# A minibinder against a deazaflavin-dependent oxidoreductase

The target is a nitroreductase family deazaflavin-dependent oxidoreductase from Streptomycetaceae.

Target sequence: MPKAPNPERKYRTVTAFQRRLNAVVRRLPGQTLLETTGRVSGLPRRTPVGGRREGDSFWLVSEFGERSQYIRNIRADPRVRVRIRGRWHPGTAHLLPDDDPLARLRRLPRLNSVAVRAMGVGTGLLTVRVELEGQSRRS

Starting binder: SNDEKILALMAAQLATLGKALKNIAKLKASSDEDEKDRAENARTAYAQMIRHMGDQIQELLNQ

The predicted pose of the binder on its target:
Amino acid sequence: MPKAPNPERKYRTVTAFQRRLNAVVRRLPGQTLLETTGRVSGLPRRTPVGGRREGDSFWLVSEFGERSQYIRNIRADPRVRVRIRGRWHPGTAHLLPDDDPLARLRRLPRLNSVAVRAMGVGTGLLTVRVELEGQSRRS
Amino acid sequence: SNDEKILALMAAQLATLGKALKNIAKLKASSDEDEKDRAENARTAYAQMIRHMGDQIQELLNQ
């Protein structure tokens, strides 16, 4: 059976597959989401992020760092929300370029670390600490 | 070739989606809060992996 790939048809087919796959993945229940304000649109942008809540902080490592749209949004407006187990937690995102992102990844859930290492991302990583509000208690 | 890499990445995306769906099915029986946290993190990580592979596919398409 011949595949007669037209480069434009291949591009459209693969792109359509990606769009539909992303729609399915976005609907998977029980994902941790980071909501940032779109720096151009002003509208909320929600991105699944893998990380770990430690006290009043939610820690993550951005695998693409400065190339990530949500990092660029944070630079324009650091006020964010994180959805953890179905509840939205407002907070302030701090970009930590002086933190060692590989050491940070070892402290995150194992799948986050494995995924980053398997993809060969060793440069441009950026640690992000979200300082969560509304849940802190002075005891 | 780029075509071979794209096909491999698409296959890996589907395998990863399968893992996420199995994770969801397994969780419904749990009442353990730590298991729920780990399951949510796993699903989120699988979604991130699928997205990263999609970015790689897009990069290969642009070559």
């Amino acid at each position: 059976m011949p595949k007669a790939p037209n480069p434009e048809r291949k591009y459209r087919t693969v792109t359509a597959f990606q769009r539909r796959l992303n729609a399915v993945v976005r609907r998977l229940p029980g994902q941790t989401l980071l909501e940032t304000t779109g720096r151009v649109s002003g509208l909320p942008r929600r991105t699944p992020v893998g990380g770990r809540r430690e006290g009043d902080s939610f820690w993550l490592v951005s695998e693409f760092g400065e190339r990530s749209q949500y990092i660029r949004n944070i630079r324009a407006d650091p006020r964010v929300r994180v959805r953890i187990r179905g509840r939205w937690h407002p907070g302030t995102a701090h970009l930590l370029p002086d933190d060692d992102p590989l050491a940070r990844l070892r402290r995150l859930p194992r799948l986050n670390s494995v995924a980053v290492r398997a993809m060969g991302v060793g440069t441009g990583l950026l640690t992000v600490r979200v300082e969560l509000e509304g849940q802190s208690r002075r005891s | 070739s780029n075509d071979e890499k794209i096909l491999a990445l698409m296959a890996a995306q589907l395998a990863t989606l399968g893992k996420a769906l199995k994770n969801i099915a397994k969780l419904k029986a749990s009442s353990d809060e730590d298991e729920k946290d780990r399951a949510e993190n796993a699903r989120t990580a699988y979604a991130q992996m699928i997205r990263h592979m999609g970015d790689q596919i897009q990069e290969l398409l642009n070559q």

All structures here are computed, so every effect on binding is a prediction rather than a measurement.

## Helix 2 and the target's loops

Step 1 changes Thr44Val in the binder's second helix, where the threonine hydrogen-bonds to the backbone of target Thr32 and packs against Thr32, Pro48 and Val49. Set against the starting design, our first reference, the change is predicted to underperform. Valine keeps only the packing on Thr32. It resembles threonine in shape but lacks the hydroxyl, which probably anchors the helix here.

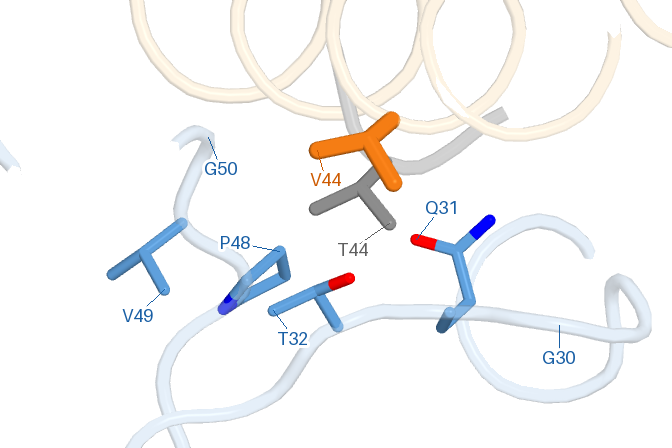
Thr44Val near target Thr32, Pro48 and Val49, with the old side chain gray, the new one orange and target residues blue. These views use one predicted model apiece and draw its polar contacts as dashes; the text follows the consensus of the predictions, so the two can differ.

Step 2 makes Glu40Ala. The glutamate lies against target Gly30, Gln31 and Arg85, hydrogen-bonding to Thr32 and the Arg85 backbone. This variant is predicted to be a weaker binder than the reference. Alanine touches only Arg85, suggesting that a long hydrogen-bond acceptor is needed to bridge these loops.

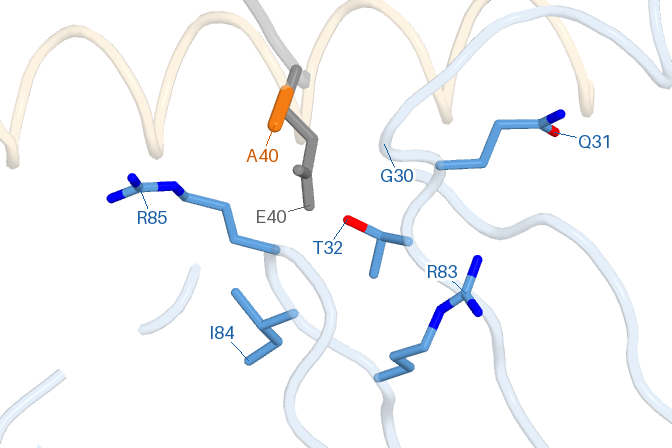
Glu40Ala with target Gly30, Gln31, Thr32 and Arg85.

Step 3 tries Met53Leu, at a helix 2 position with no steady target contact. When it is applied, binding is expected to weaken greatly. The variant cannot be placed on the target with confidence. Contacts do not explain this, though branched leucine may fit the binder's own packing less well.

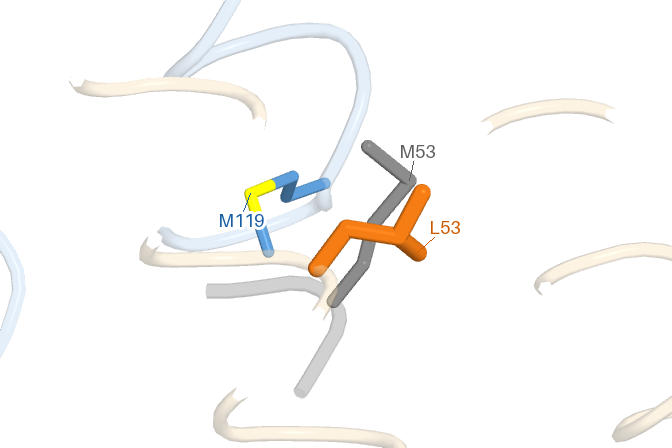
Met53Leu laid onto the earlier pose, near target Met119.

Step 4 combines Ala47Val and Arg51Tyr. Binder Ala47 rests on target Pro48, while Arg51 only grazes target Thr47. Together, the changes are predicted to outperform the reference. Valine reaches Val25 and Gln31 as well as Pro48, and tyrosine lies against Asn22, Val25 and Pro48. Fuller coverage of this partly nonpolar patch probably helps, though neither change can be credited alone. Both are carried into the new reference.

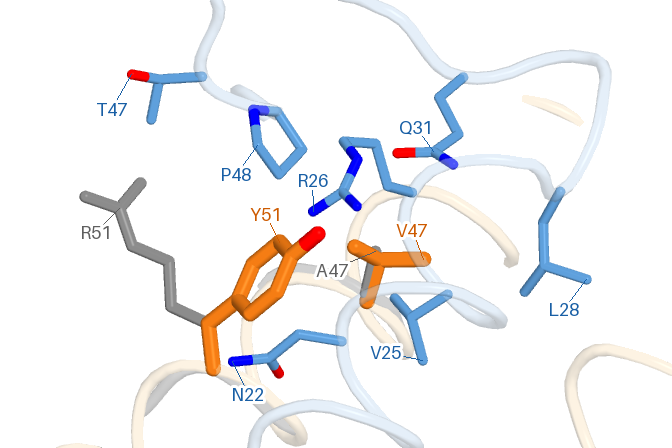
Ala47Val and Arg51Tyr with target Asn22, Val25, Gln31, Thr47 and Pro48.

Step 5 introduces Ala42Lys, where the alanine just brushes target Leu111. The variant is predicted to bind more strongly than the reference. Lysine packs against Leu111, plausibly using its hydrocarbon stem while its charge stays in water. Binder Leu17 loses touch with target Val24, but Lys42 joins the reference.

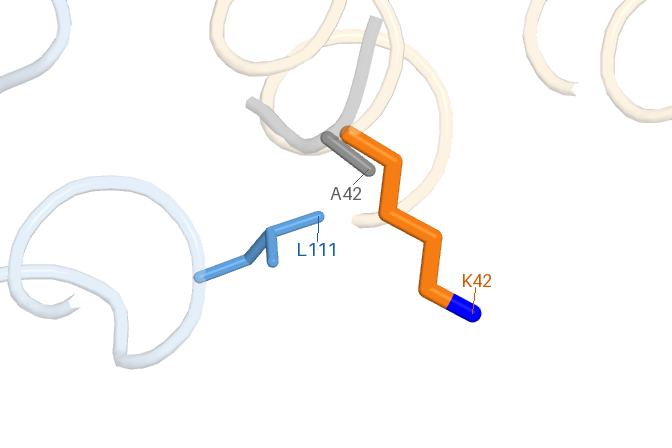
Ala42Lys beside target Leu111.

## Helix 1 and the flanks of the interface

Step 6 pairs Asn2Gln with Leu14Met in helix 1. Binder Asn2 has no steady partner on the target, and Leu14 packs on target Phe17. With both applied, predicted binding falls sharply. Gln2 makes no lasting contact and Met14 still meets Phe17, but helix 2 loses packing on target Arg85, Pro48 and Leu111. This step cannot tell us which change is responsible.

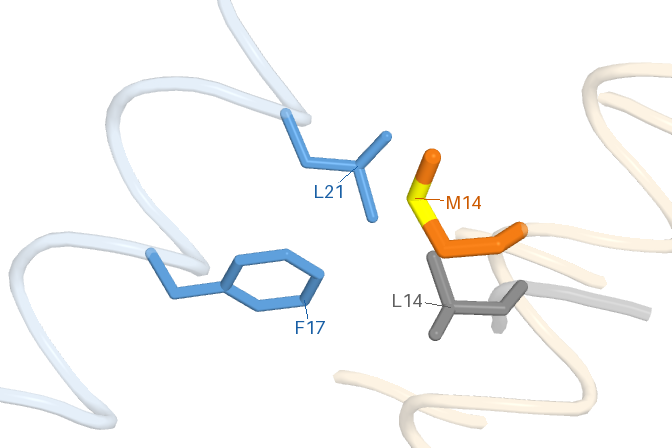
Leu14Met with target Phe17 and Leu21.

Step 7 makes His52Asp in helix 2, where the histidine lies against target Phe64 and Met119. The change is predicted to fare worse than the reference. Aspartate keeps only Phe64, the binder shifts, and the salt bridge from binder Glu33 to target Arg85 disappears. A short, charged side chain probably suits these nonpolar neighbors less well than a ring.

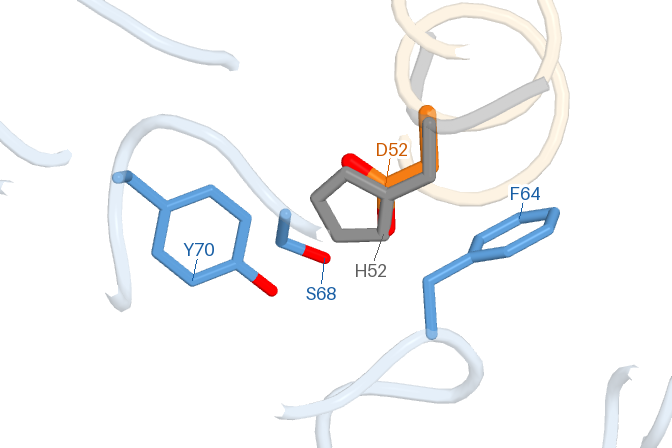
His52Asp near target Phe64, Ser68 and Tyr70, with the old binder laid onto the new pose.

Step 8 combines Ile24Arg and Glu40Lys. Binder Ile24 packs on target Leu28 and Pro29, and Glu40 links the target's Thr32 and Arg85 loops. This variant is a much weaker binder than the reference in the prediction. The pose moves, Arg24 scarcely reaches Leu28, and Lys40 has no steady contact. Like alanine, lysine cannot accept the glutamate's hydrogen bonds, and Arg85 may also repel it, but either change could drive the loss.

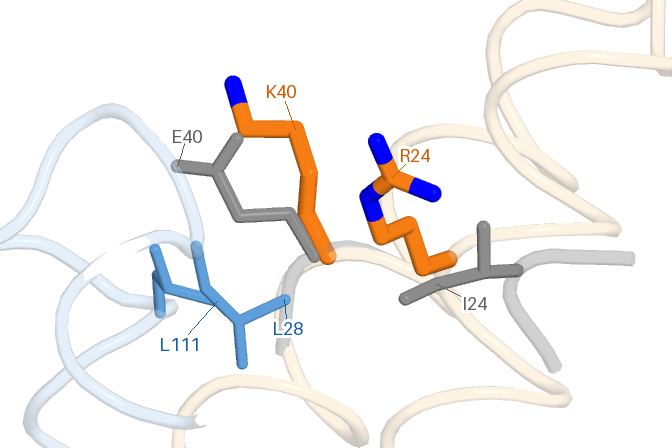
Ile24Arg and Glu40Lys with target Leu28 and Leu111, the old binder laid onto the new pose.

Step 9 tries Asn2Phe, replacing a residue near the binder's N-terminus that has no steady hold on the target. When it is applied, binding is expected to weaken greatly. Phenylalanine finds no partner either, while binder Lys36 leaves target Arg85 and binder Tyr51 leaves target Asn22. The effect appears indirect, and local contacts do not explain it.

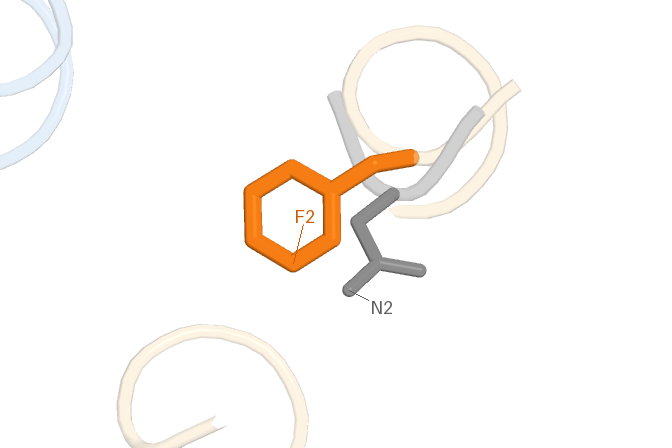
Asn2Phe, with the old binder laid onto the new pose and no target residue close enough to draw.

Step 10 pairs Gln13Glu with Ile24Val. Binder Gln13 hydrogen-bonds to target Gln18 and packs on Leu21, while Ile24 covers target Leu28 and Pro29. The pair is predicted to fall far short of the reference. No reliable binding arrangement emerges. Glutamate swaps a hydrogen-bond donor for a charge and valine shortens a nonpolar contact, so either might be costly.

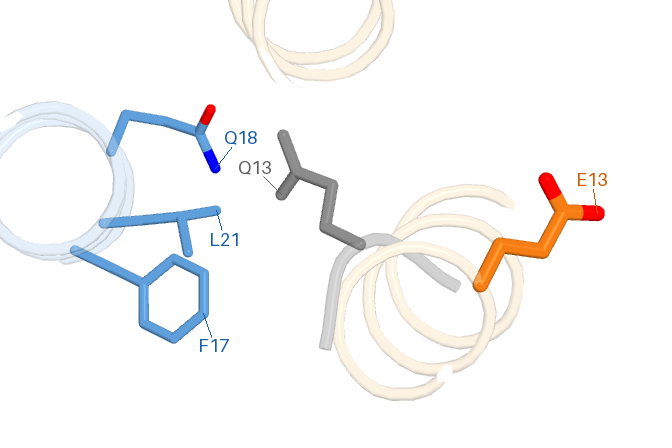
Gln13Glu laid onto the earlier pose, with target Phe17, Gln18 and Leu21.

## Around target Leu111, Arg85 and the N-terminus of the binder

Step 11 makes Ala45Leu and Tyr46Val. Binder Ala45 sits against target Leu111 and Asn112, and Tyr46 also packs on Leu111. The variant is predicted to be a far weaker binder than the reference. Again, its position on the target is uncertain. Leucine may crowd a tight space, or valine may cover Leu111 too poorly, and the two effects cannot be separated.

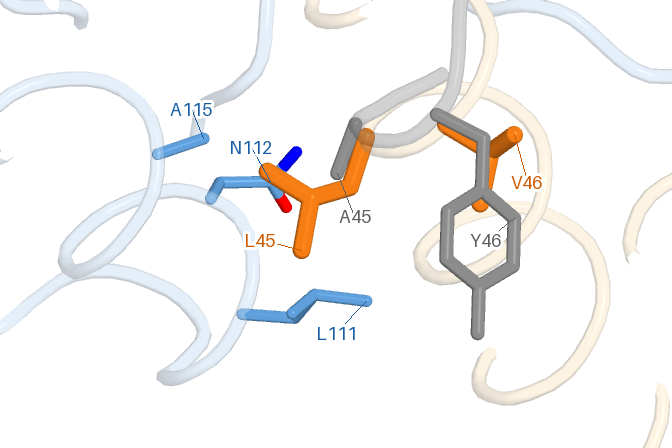
Ala45Leu and Tyr46Val laid onto the earlier pose, with target Leu111, Asn112 and Ala115.

Step 12 tests Asn2Gln alone, at the position that has no steady target contact. With this change, predicted binding drops steeply. Glutamine likewise stays clear of the target, yet binder Asp3 loses its packing on target Lys10 and the Glu33 salt bridge breaks. Step 6 therefore cannot be blamed on Leu14Met. Asparagine often caps the start of a helix, a role that glutamine and phenylalanine both fill poorly, although this explanation remains a guess.

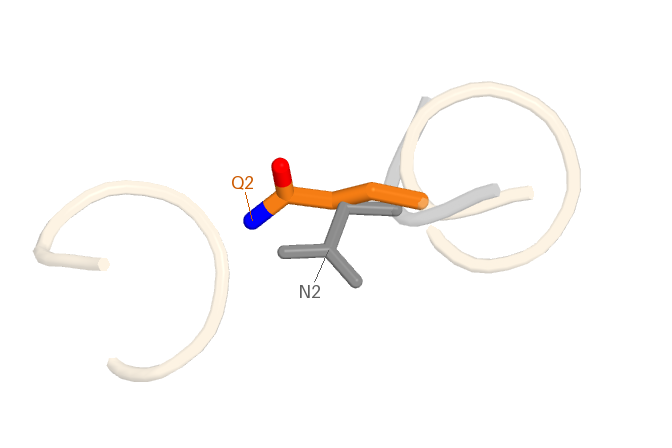
Asn2Gln, with the old binder laid onto the new pose and no target residue within drawing range.

Step 13 introduces Lys36Trp in helix 2. The lysine packs against target Arg85, bringing like charges together. Compared with the reference, the change is predicted to perform far worse. Tryptophan still touches Arg85, but binder Glu33 loses its salt bridge and binder Glu40 its packing on target Gln31. The bulky ring may disturb the acidic residues nearby, outweighing any relief from repulsion.

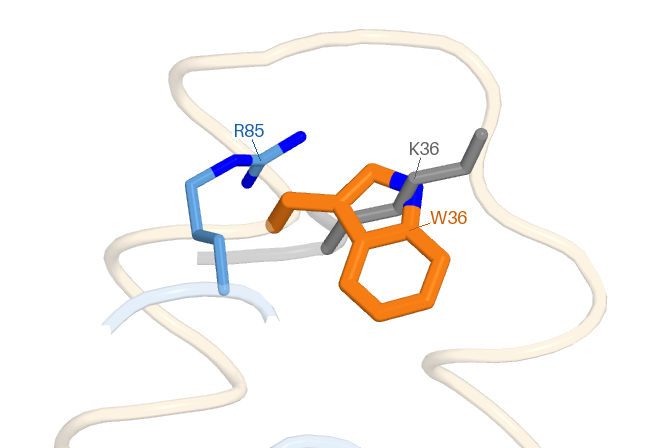
Lys36Trp beside target Arg85.

Step 14 makes Tyr46Asp, replacing the ring that rests on target Leu111. The variant is predicted to bind much more weakly than the reference. Aspartate has no steady contact, and binder Glu40 loses its hydrogen bond to target Thr32. A large side chain seems to matter at position 46, which would also fit the valine in step 11.

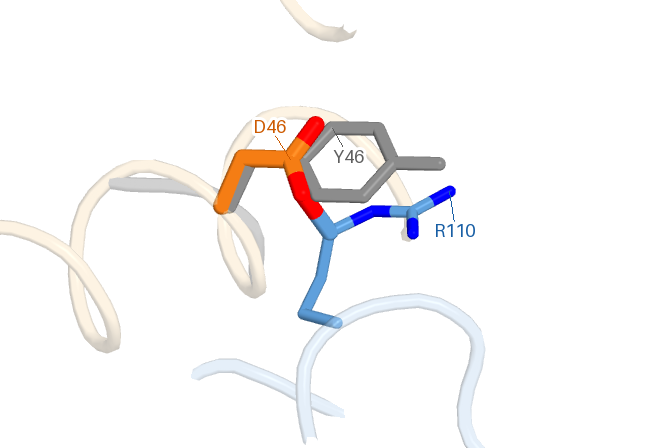
Tyr46Asp near target Arg110, with the old binder laid onto the new pose.

## Helix 2 along target Gly30 and Pro48

Step 15 tries Arg43Ile. The binder's arginine hydrogen-bonds to the backbone of target Pro29 and Gly30 and packs on Gly30. When the change is applied, binding is expected to strengthen. Isoleucine gives up the hydrogen bonds and keeps the packing. Perhaps a compact, uncharged side chain costs less to immobilize and strip of water beside this arginine-rich target. Ile43 enters the reference.

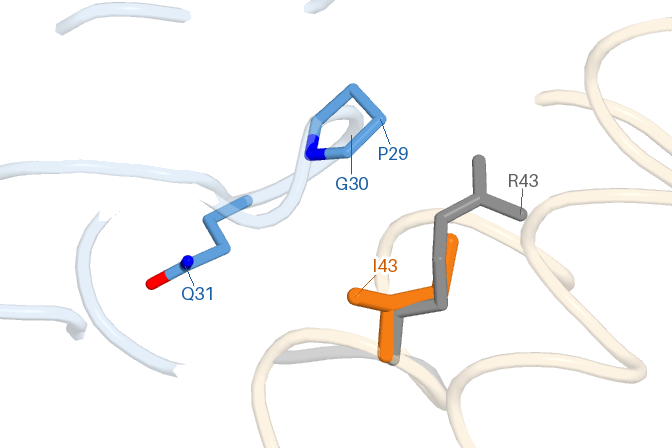
Arg43Ile with target Pro29, Gly30 and Gln31.

Step 16 makes Gln48Arg, where the binder's glutamine packs on target Pro48. The change is predicted to roughly match the reference. Arginine keeps Pro48, reaches Val49, forms a salt bridge with Glu63 and hydrogen-bonds to Asn112. These gains may only repay the cost of desolvating a long, charged side chain. Gln48 stays.

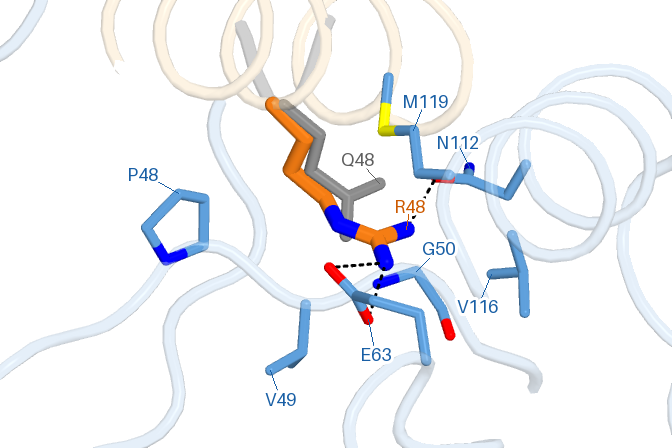
Gln48Arg with target Pro48, Val49, Glu63 and Asn112.

## The interface as a whole

The best design carries Ala42Lys, Arg43Ile, Ala47Val and Arg51Tyr. It is predicted to bind far better than the starting design, with a confidently modeled interface.

Final binder: SNDEKILALMAAQLATLGKALKNIAKLKASSDEDEKDRAENKITAYVQMIYHMGDQIQELLNQ

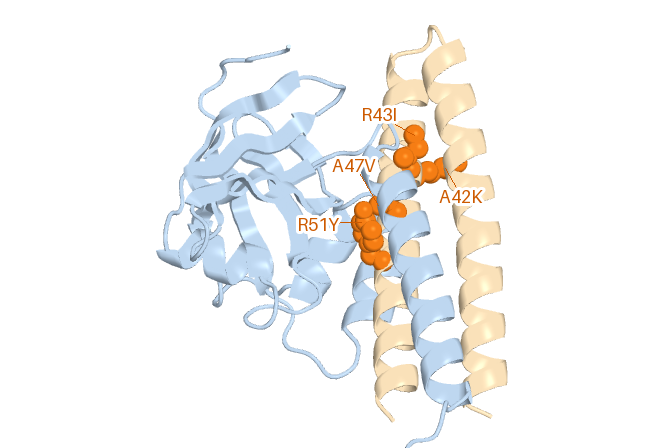
The final complex, with the target pale blue, the binder pale orange and the changed side chains as orange spheres.

The predictions favor a binder whose second helix combines polar anchors with close packing. Binder Glu40 and Thr44 supply hydrogen bonds around target Thr32, while Glu33 and Asp37 pair with target Arg85. Val47 and Tyr51 together cover target Val25 and Pro48, and Ile43 suits target Gly30. Target Leu111 appears to favor a long side chain at binder position 42 and a large ring at 46, perhaps with a small residue at 45. Helix 1 adds nonpolar contacts to target Val14, Phe17 and Leu28, plus a hydrogen bond from Gln13 to target Gln18.

The predictions argue against removing the polar groups at binder positions 40 and 44, placing aspartate at 46 or 52, or putting tryptophan at 36. They also favor keeping Asn2 and Met53, although neither touches the target steadily. Extra polar contacts, as at position 48, bring no assured gain in predicted binding.